# Nanobody substitutions against Mini-ribonuclease 3

The target is Mini-ribonuclease 3 from Listeria monocytogenes serovar 1/2a.

Target sequence: MAEVKEYKQLNGLALAYMGDAVYEKFIREYLLAAGKTKPNQLHKTATKFVSAKGQAVALKAMIAEGFLTEEEDRIAKRGRNAKSYTVPKNTDPGTYSMSTSFEAVLGYLYLAGEMERLQEWMEKALEIVEKGVETN

Starting nanobody, numbered sequentially: QVQLVESGGGMVQPGGSLRLSCAASGFTSSLLAMSWVRRAPGKGPEWVSTILAIDDSTDYADSVKGRFTISRDNAKNTLYLQMNSLKPEDTALYYCAKLQLIGGRFRFYWGQGTQVTVSS

Predicted structure:
Amino acid sequence: MAEVKEYKQLNGLALAYMGDAVYEKFIREYLLAAGKTKPNQLHKTATKFVSAKGQAVALKAMIAEGFLTEEEDRIAKRGRNAKSYTVPKNTDPGTYSMSTSFEAVLGYLYLAGEMERLQEWMEKALEIVEKGVETN
Amino acid sequence: QVQLVESGGGMVQPGGSLRLSCAASGFTSSLLAMSWVRRAPGKGPEWVSTILAIDDSTDYADSVKGRFTISRDNAKNTLYLQMNSLKPEDTALYYCAKLQLIGGRFRFYWGQGTQVTVSS
Repeated sequence: MAEVKEYKQLNGLALAYMGDAVYEKFIREYLLAAGKTKPNQLHKTATKFVSAKGQAVALKAMIAEGFLTEEEDRIAKRGRNAKSYTVPKNTDPGTYSMSTSFEAVLGYLYLAGEMERLQEWMEKALEIVEKGVETN
Repeated sequence: QVQLVESGGGMVQPGGSLRLSCAASGFTSSLLAMSWVRRAPGKGPEWVSTILAIDDSTDYADSVKGRFTISRDNAKNTLYLQMNSLKPEDTALYYCAKLQLIGGRFRFYWGQGTQVTVSS
């Protein structure tokens, strides 16, 4: 694994850039391991997790239950405060800001080598999004 | 202590039906993917069907599509397989499987299996 020694100084968007890839990889592994192999079904199902809405739902629930450490909360704020000129037209700014915060923490944990905590985050997020579907 | 306990197997004539059940207990998450896998005499494992909670997503092997229906009852933490129009080639030991994340890798935990025999 390549080492990024300056990861503590990366801005929220740079961290989210990495976290986006990390979470996408995790969700793809999950769906393939579960036996989903048809491309249209893979894309449709993955979008429920990796979309801004899915990530925002996960992070809001994680914050509400006190899941984040103080350091993770600081990184999440860095993601929330990041300026972006590319907010998707179908996503409100608050949802996009929350999704950027989610990805920024994942990117930070990955670059820091905190693999156990990274797994806890992604597993928690997966559970929250799936449970939200069941409660409806 | 995690457990998957299959039931509902038995002998049935061609064209008949069976409903398999799998009770899951002791898992930290009841929401990850669950599957049915079968092993016919002298053969390796064959995937039958998978269900995800996220969108009621189900998928089936071509050999059982249209005849088998996978479902789950999350309140009872139970997986089902409704098997209709059974054929002799459906004879197998049927395993319930639950996807786990262990040490950063997705792996299946398996039950003991329940025998299904389709013969005249």

Every structure and binding outcome here is computed, not measured.

## S57T, L101Y, F108W

Problem: Do these substitutions hurt binding?

Solution: No, they are predicted to help, and this candidate becomes the incumbent. In CDR3, Y101 keeps leucine's contacts with target F26, Q119 and E123 and adds a backbone hydrogen bond to Q119, while W108 bonds to the backbone of target A33, as phenylalanine's ring cannot. CDR2's T57 loses a bond to target K36. No single substitution can be credited.

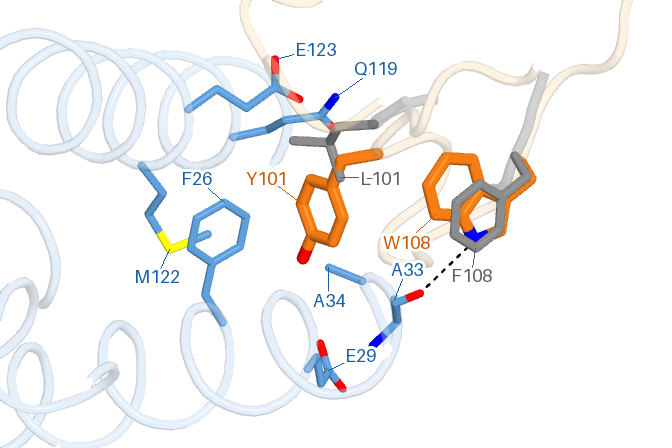
L101Y and F108W (old side chains gray, new orange) with target F26, A33 and Q119 (blue). These views use one predicted model apiece and draw its polar contacts as dashes; the text counts only contacts that most of the models share.

## A53H, I54Y, D55A, Y101F

Problem: True or false: this candidate no longer binds as well as the incumbent.

Solution: True; predicted binding is far worse, with no reliable pose. In CDR2, alanine cannot keep D55's salt bridge to target K48, and tyrosine may be too large for I54's place against target F49 and V133.

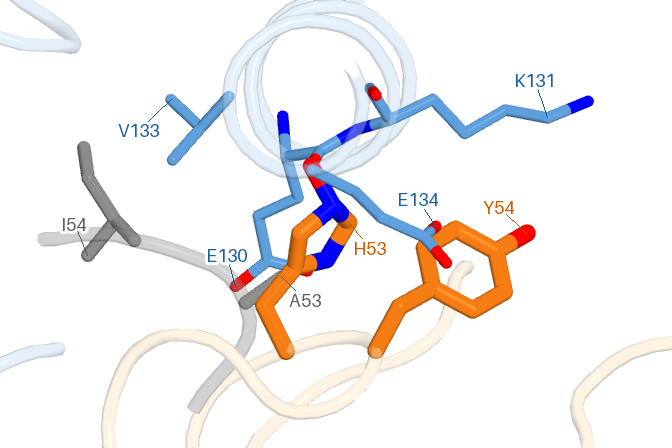
I54Y and A53H near target E130, V133 and E134, with the old binder overlaid on the new pose.

## I54V

Problem: What happens to binding with I54V?

Solution: Predicted binding stays about level, and the incumbent stands. Valine still meets target K48, F49 and V133, suggesting that a smaller branched hydrophobe suffices, although binder D55 loses its salt bridge.

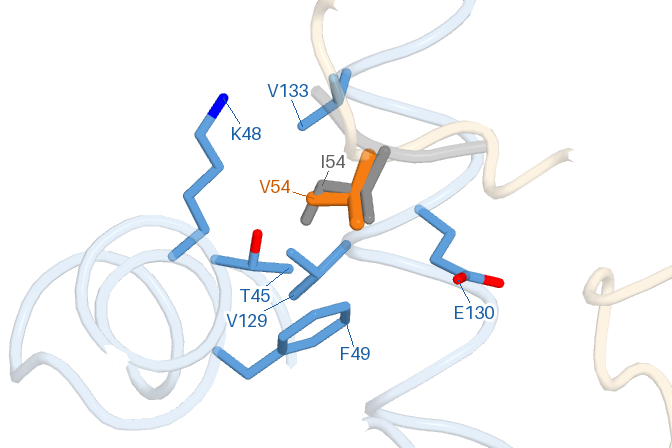
I54V among target K48, F49 and V133.

## L32Y, I54W, D55H, F106M

Problem: Where does this candidate stand relative to the incumbent?

Solution: Far behind, with no dependable complex predicted. Tryptophan may crowd the CDR2 contact, histidine removes the negative charge facing target K48, and methionine replaces the CDR3 ring lying against target F26 and Y30.

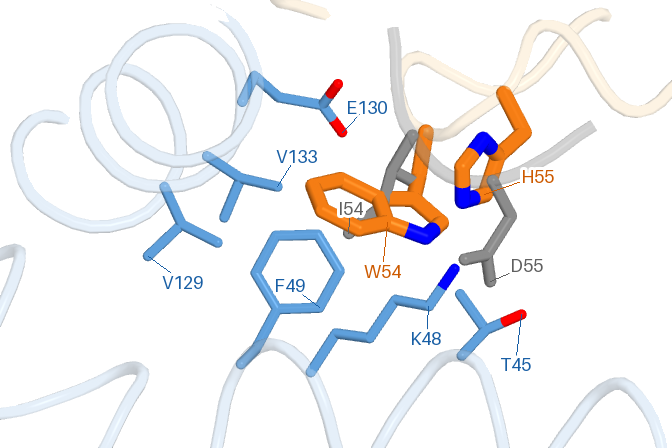
I54W and D55H beside target T45, K48 and F49.

## L52F, G103E, F106H

Problem: True or false: these substitutions would favor binding.

Solution: False; they are predicted to disfavor it greatly, leaving the binder's placement uncertain. Polar histidine may suit F106's largely hydrophobic site poorly, and phenylalanine may not fit where L52 meets target A34 and K36.

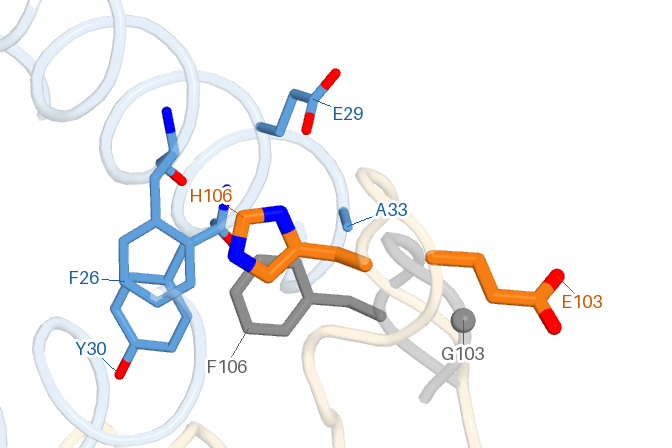
F106H and G103E, with target F26, E29 and Y30.

## S30N, A53R, D55E, G103H

Problem: Does this combination hurt binding?

Solution: Yes, predicted binding weakens. Binder E55 keeps the salt bridge to target K48, and N30 in CDR1 bonds to target E127. Binder R53 pairs with target E134 but also approaches positively charged K131, which may offset that gain.

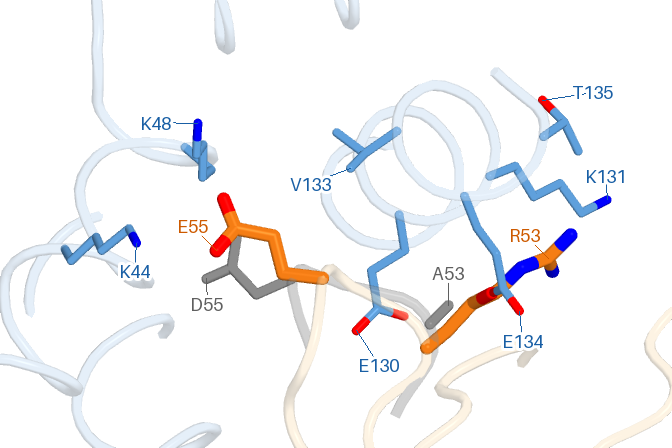
A53R and D55E near target K48, K131 and E134.

## A53T, Y101I, F106N, W108Y

Problem: True or false: with these substitutions, binding falls short of the incumbent's.

Solution: True, by a wide predicted margin, and no convincing pose emerges. CDR3 gives up both rings touching target F26, along with the tryptophan bonded to target A33, plausibly dismantling its hydrophobic anchor.

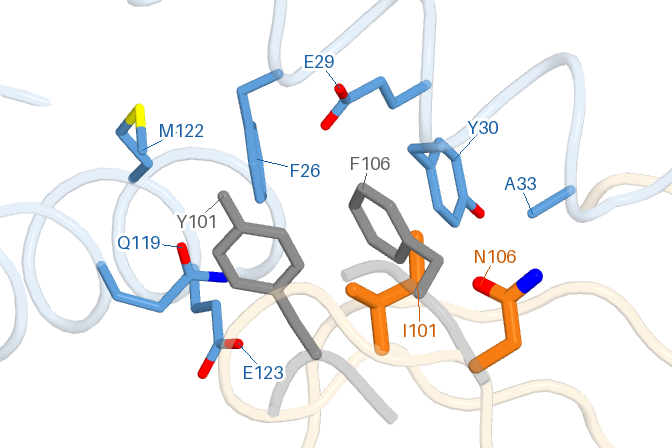
Y101I and F106N with target F26, Y30 and Q119.

## S30R, A33S, D56E, I102K

Problem: What happens to binding when the nanobody carries this set?

Solution: It is predicted to deteriorate sharply, without a settled pose. Binder S30 bonds to the backbone of target E123 in the incumbent, but the other three positions make little or no contact, so the interface does not readily explain so large a loss.

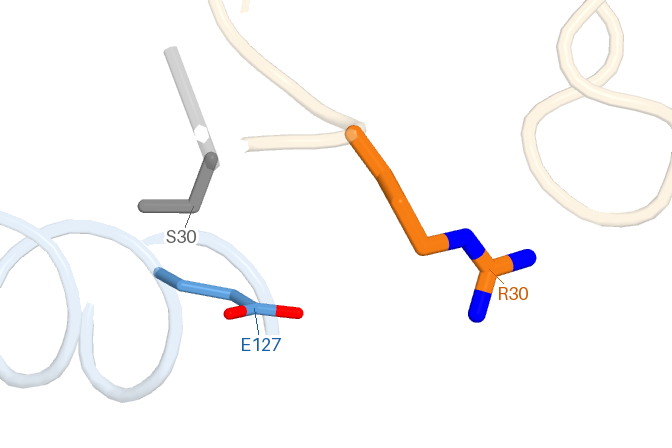
S30R beside target E127, with the old binder overlaid on the new pose.

## Y101F

Problem: Where does Y101F stand against the incumbent?

Solution: Ahead in predicted binding, so it becomes the incumbent. Phenylalanine still rests against target F26, Q119 and E123, suggesting that the hydroxyl is dispensable. The backbone bond to Q119 goes, while binder L32 gains backbone hydrogen bonds to target Y30 and E130.

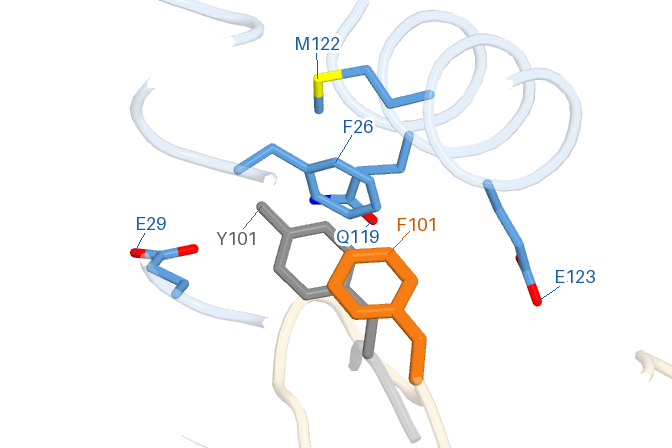
Y101F against target F26, Q119 and E123.

## F101P

Problem: True or false: relative to the incumbent, F101P would favor binding.

Solution: False; it is expected to disfavor binding. Proline keeps contact with target E123 but loses F26 and Q119, probably because its compact ring cannot reach as far.

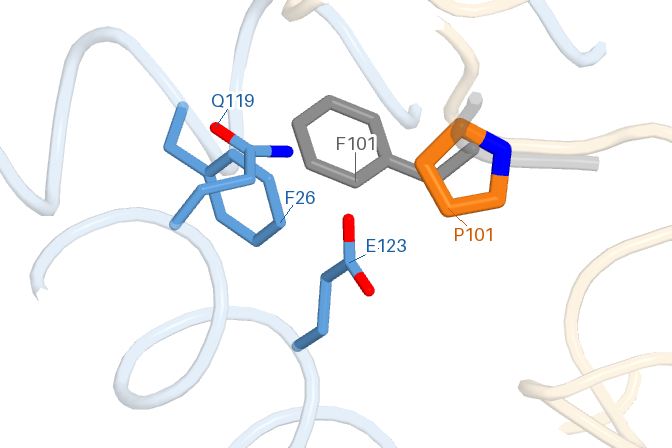
F101P with target F26, Q119 and E123.

## S30G, L32G, Q100L, F101Y

Problem: Do these substitutions weaken binding?

Solution: No, modelled binding is essentially unchanged, and the incumbent stays. In CDR1, G32 loses leucine's packing against target Y30 and L126, while binder T28 and A33 gain hydrogen bonds to target E123 and Y30, respectively. Binder Y101 regains its bond to target Q119, and L100 finds no lasting partner. Gains and losses may cancel.

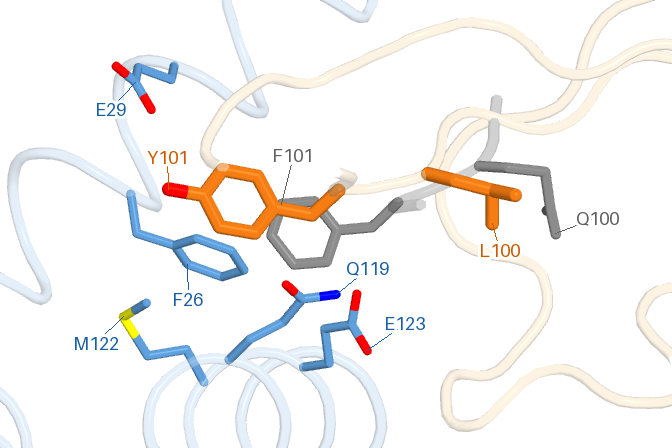
F101Y and Q100L, with target F26, Q119 and E123.

## S30G, A33V, F101P

Problem: True or false: this candidate no longer matches the incumbent's binding.

Solution: True; it is predicted to bind far less well and cannot be placed reliably. F101P is already unfavorable alone, and the larger V33 may crowd CDR1 against target Y30 and A34.

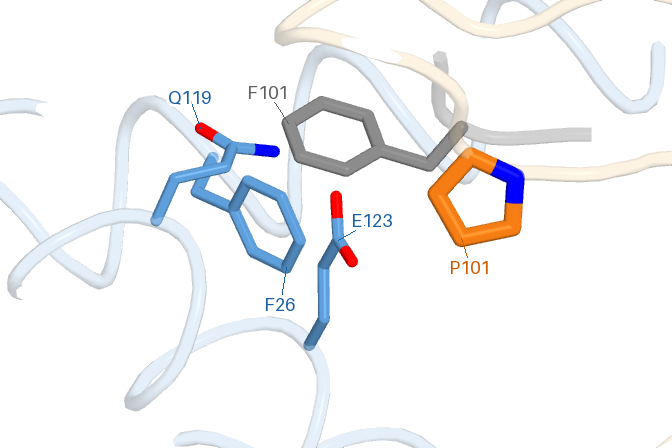
F101P near target F26, Q119 and E123.

## L32Y, A33G, A53G, F106L

Problem: How does binding respond to these substitutions?

Solution: Computed binding drops steeply, and the pose is unresolved. Tyrosine may overfill L32's place by target Y30 and L126, leucine lacks F106's flat aromatic face, and the glycines may loosen CDR1 and CDR2.

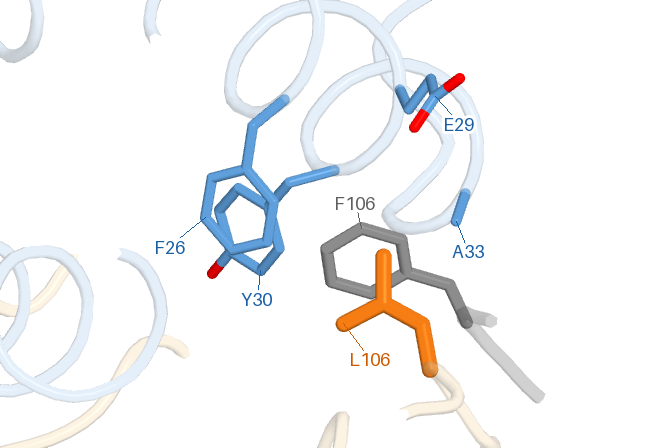
F106L beside target F26, E29, Y30 and A33.

## A53N

Problem: Where does A53N place relative to the incumbent?

Solution: Behind it in predicted binding. Alanine sits against target E130, which asparagine only grazes. Binder L32 also loses its hold on target Y30 and L126, suggesting that this CDR2 change disturbs neighboring CDR1.

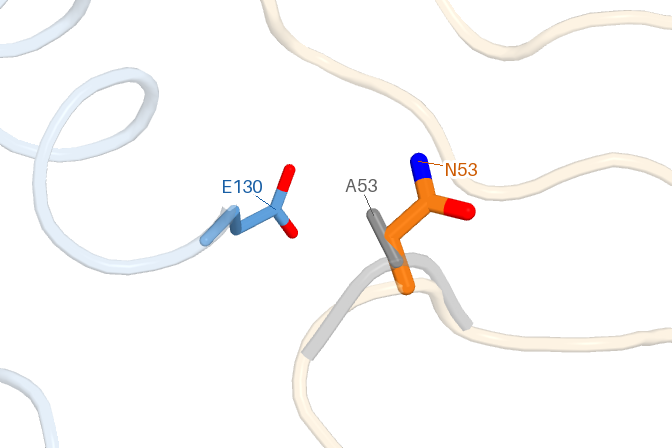
A53N next to target E130.

## S30G, L32G, A33V, F101P

Problem: True or false: this combination would favor binding.

Solution: True, as predicted, and it becomes the incumbent. Binder V33 packs against target Y30 and A34, which alanine only brushes. The CDR1 backbone forms hydrogen bonds from L31 and G32 to target E134, and from T28 to target K131.

Only L32G separates this candidate from the much poorer S30G, A33V, F101P candidate, so it is decisive in this setting. Glycine may let the loop rearrange to accommodate valine.

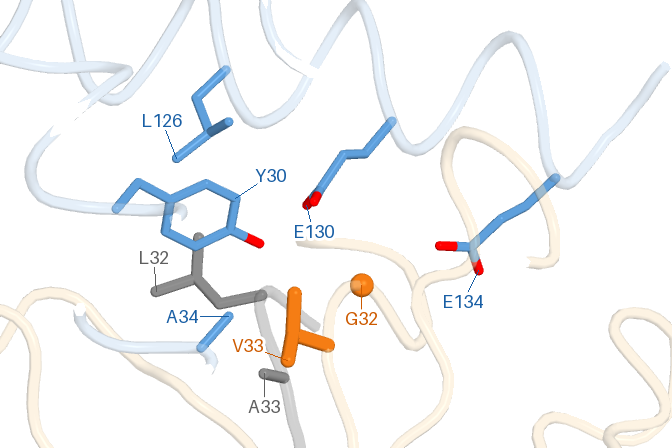
L32G and A33V with target Y30, A34 and E134.

## L99I

Problem: Does L99I hurt binding?

Solution: Yes, predicted binding falls. This CDR3 position still touches target Y30, A33 and A34, but binder T28 loses its bond to target K131 and I54 leaves target V129. Branching nearer the backbone may shift how the binder sits.

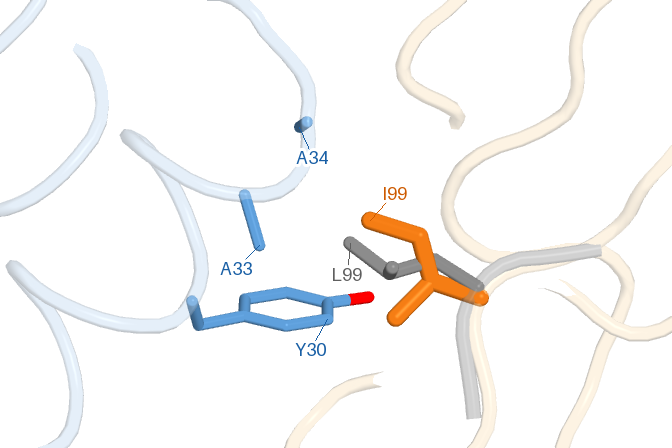
L99I against target Y30, A33 and A34.

## G30Y

Problem: True or false: with G30Y, the nanobody binds less well than the incumbent.

Solution: True, far less well in the prediction. Tyrosine adds packing against target K131 and E134, yet binder T28 loses its backbone bond, and I54 and D55 lose packing against target V133 and T45. Bulk here may push both loops out of position.

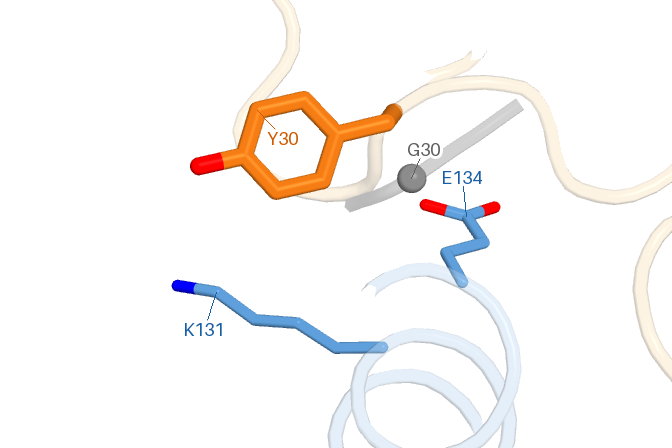
G30Y beside target K131 and E134.

## A53R

Problem: What happens to binding with A53R alone?

Solution: It is expected to stay about level, so the incumbent remains. Arginine bonds to the backbone of target E130 and adds contact with K131, but binder T28, L31 and G32 lose their backbone bonds, apparently an even trade.

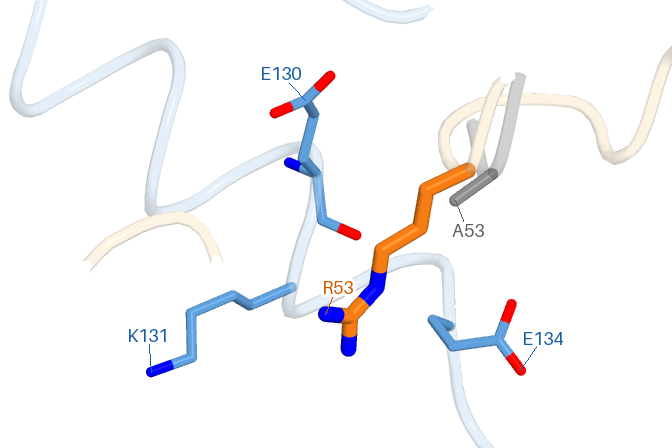
A53R among target E130, K131 and E134.

## V33M, I54Y, P101Y, F106L

Problem: Where do these substitutions leave binding relative to the incumbent?

Solution: Far behind in the prediction, with no trustworthy pose. Methionine and tyrosine may overfill the sites of binder V33 and I54, while F106L removes the ring against target F26, Y30 and L126. Their effects cannot be separated.

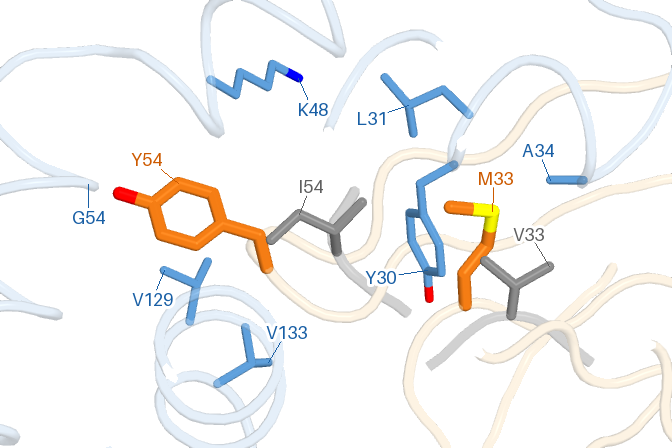
I54Y and V33M with target Y30, A34, K48 and V133.

## The resulting design

The best design carries S30G, L32G, A33V, S57T, L101P and F108W, and is predicted to bind far better than the start.

Final sequence: QVQLVESGGGMVQPGGSLRLSCAASGFTSGLGVMSWVRRAPGKGPEWVSTILAIDDTTDYADSVKGRFTISRDNAKNTLYLQMNSLKPEDTALYYCAKLQPIGGRFRWYWGQGTQVTVSS

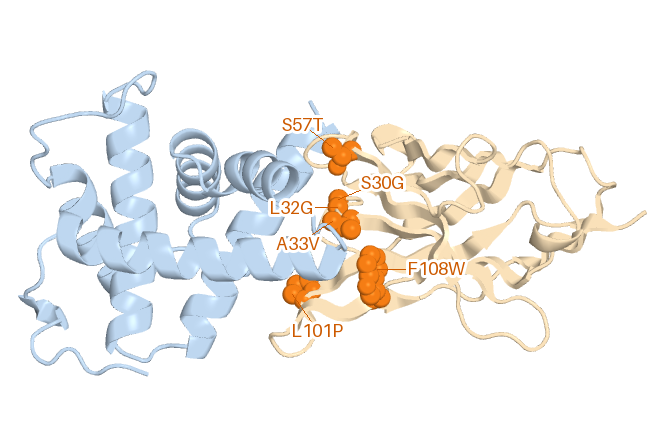
The final complex, target pale blue and binder pale orange, with side chains that differ from the start as orange spheres.

## What this target wants

The predictions favor hydrophobic cover over the target helix bearing F26, Y30, A33 and A34, supplied by binder V33, L99, F106 and W108. Leucine beats isoleucine at 99. Every candidate replacing F106 fares far worse, though none changes it alone. At 101, phenylalanine beats tyrosine and proline in direct comparisons; proline is carried forward only alongside the remodelled CDR1.

In CDR2, they favor a branched hydrophobe, isoleucine or valine, at 54 against target K48, F49 and V133. Binder D55 supplies a hydrogen bond to target T45, and its salt bridge appears dispensable. Alanine suffices at 53, where arginine brings no gain and asparagine is unfavorable.

In CDR1, they favor glycines at 30 and 32 together with valine at 33, letting the backbone bond to target K131 and E134. They argue against tyrosine at binder position 30 and, less certainly because other substitutions accompany them, large aromatics at 32 and 54.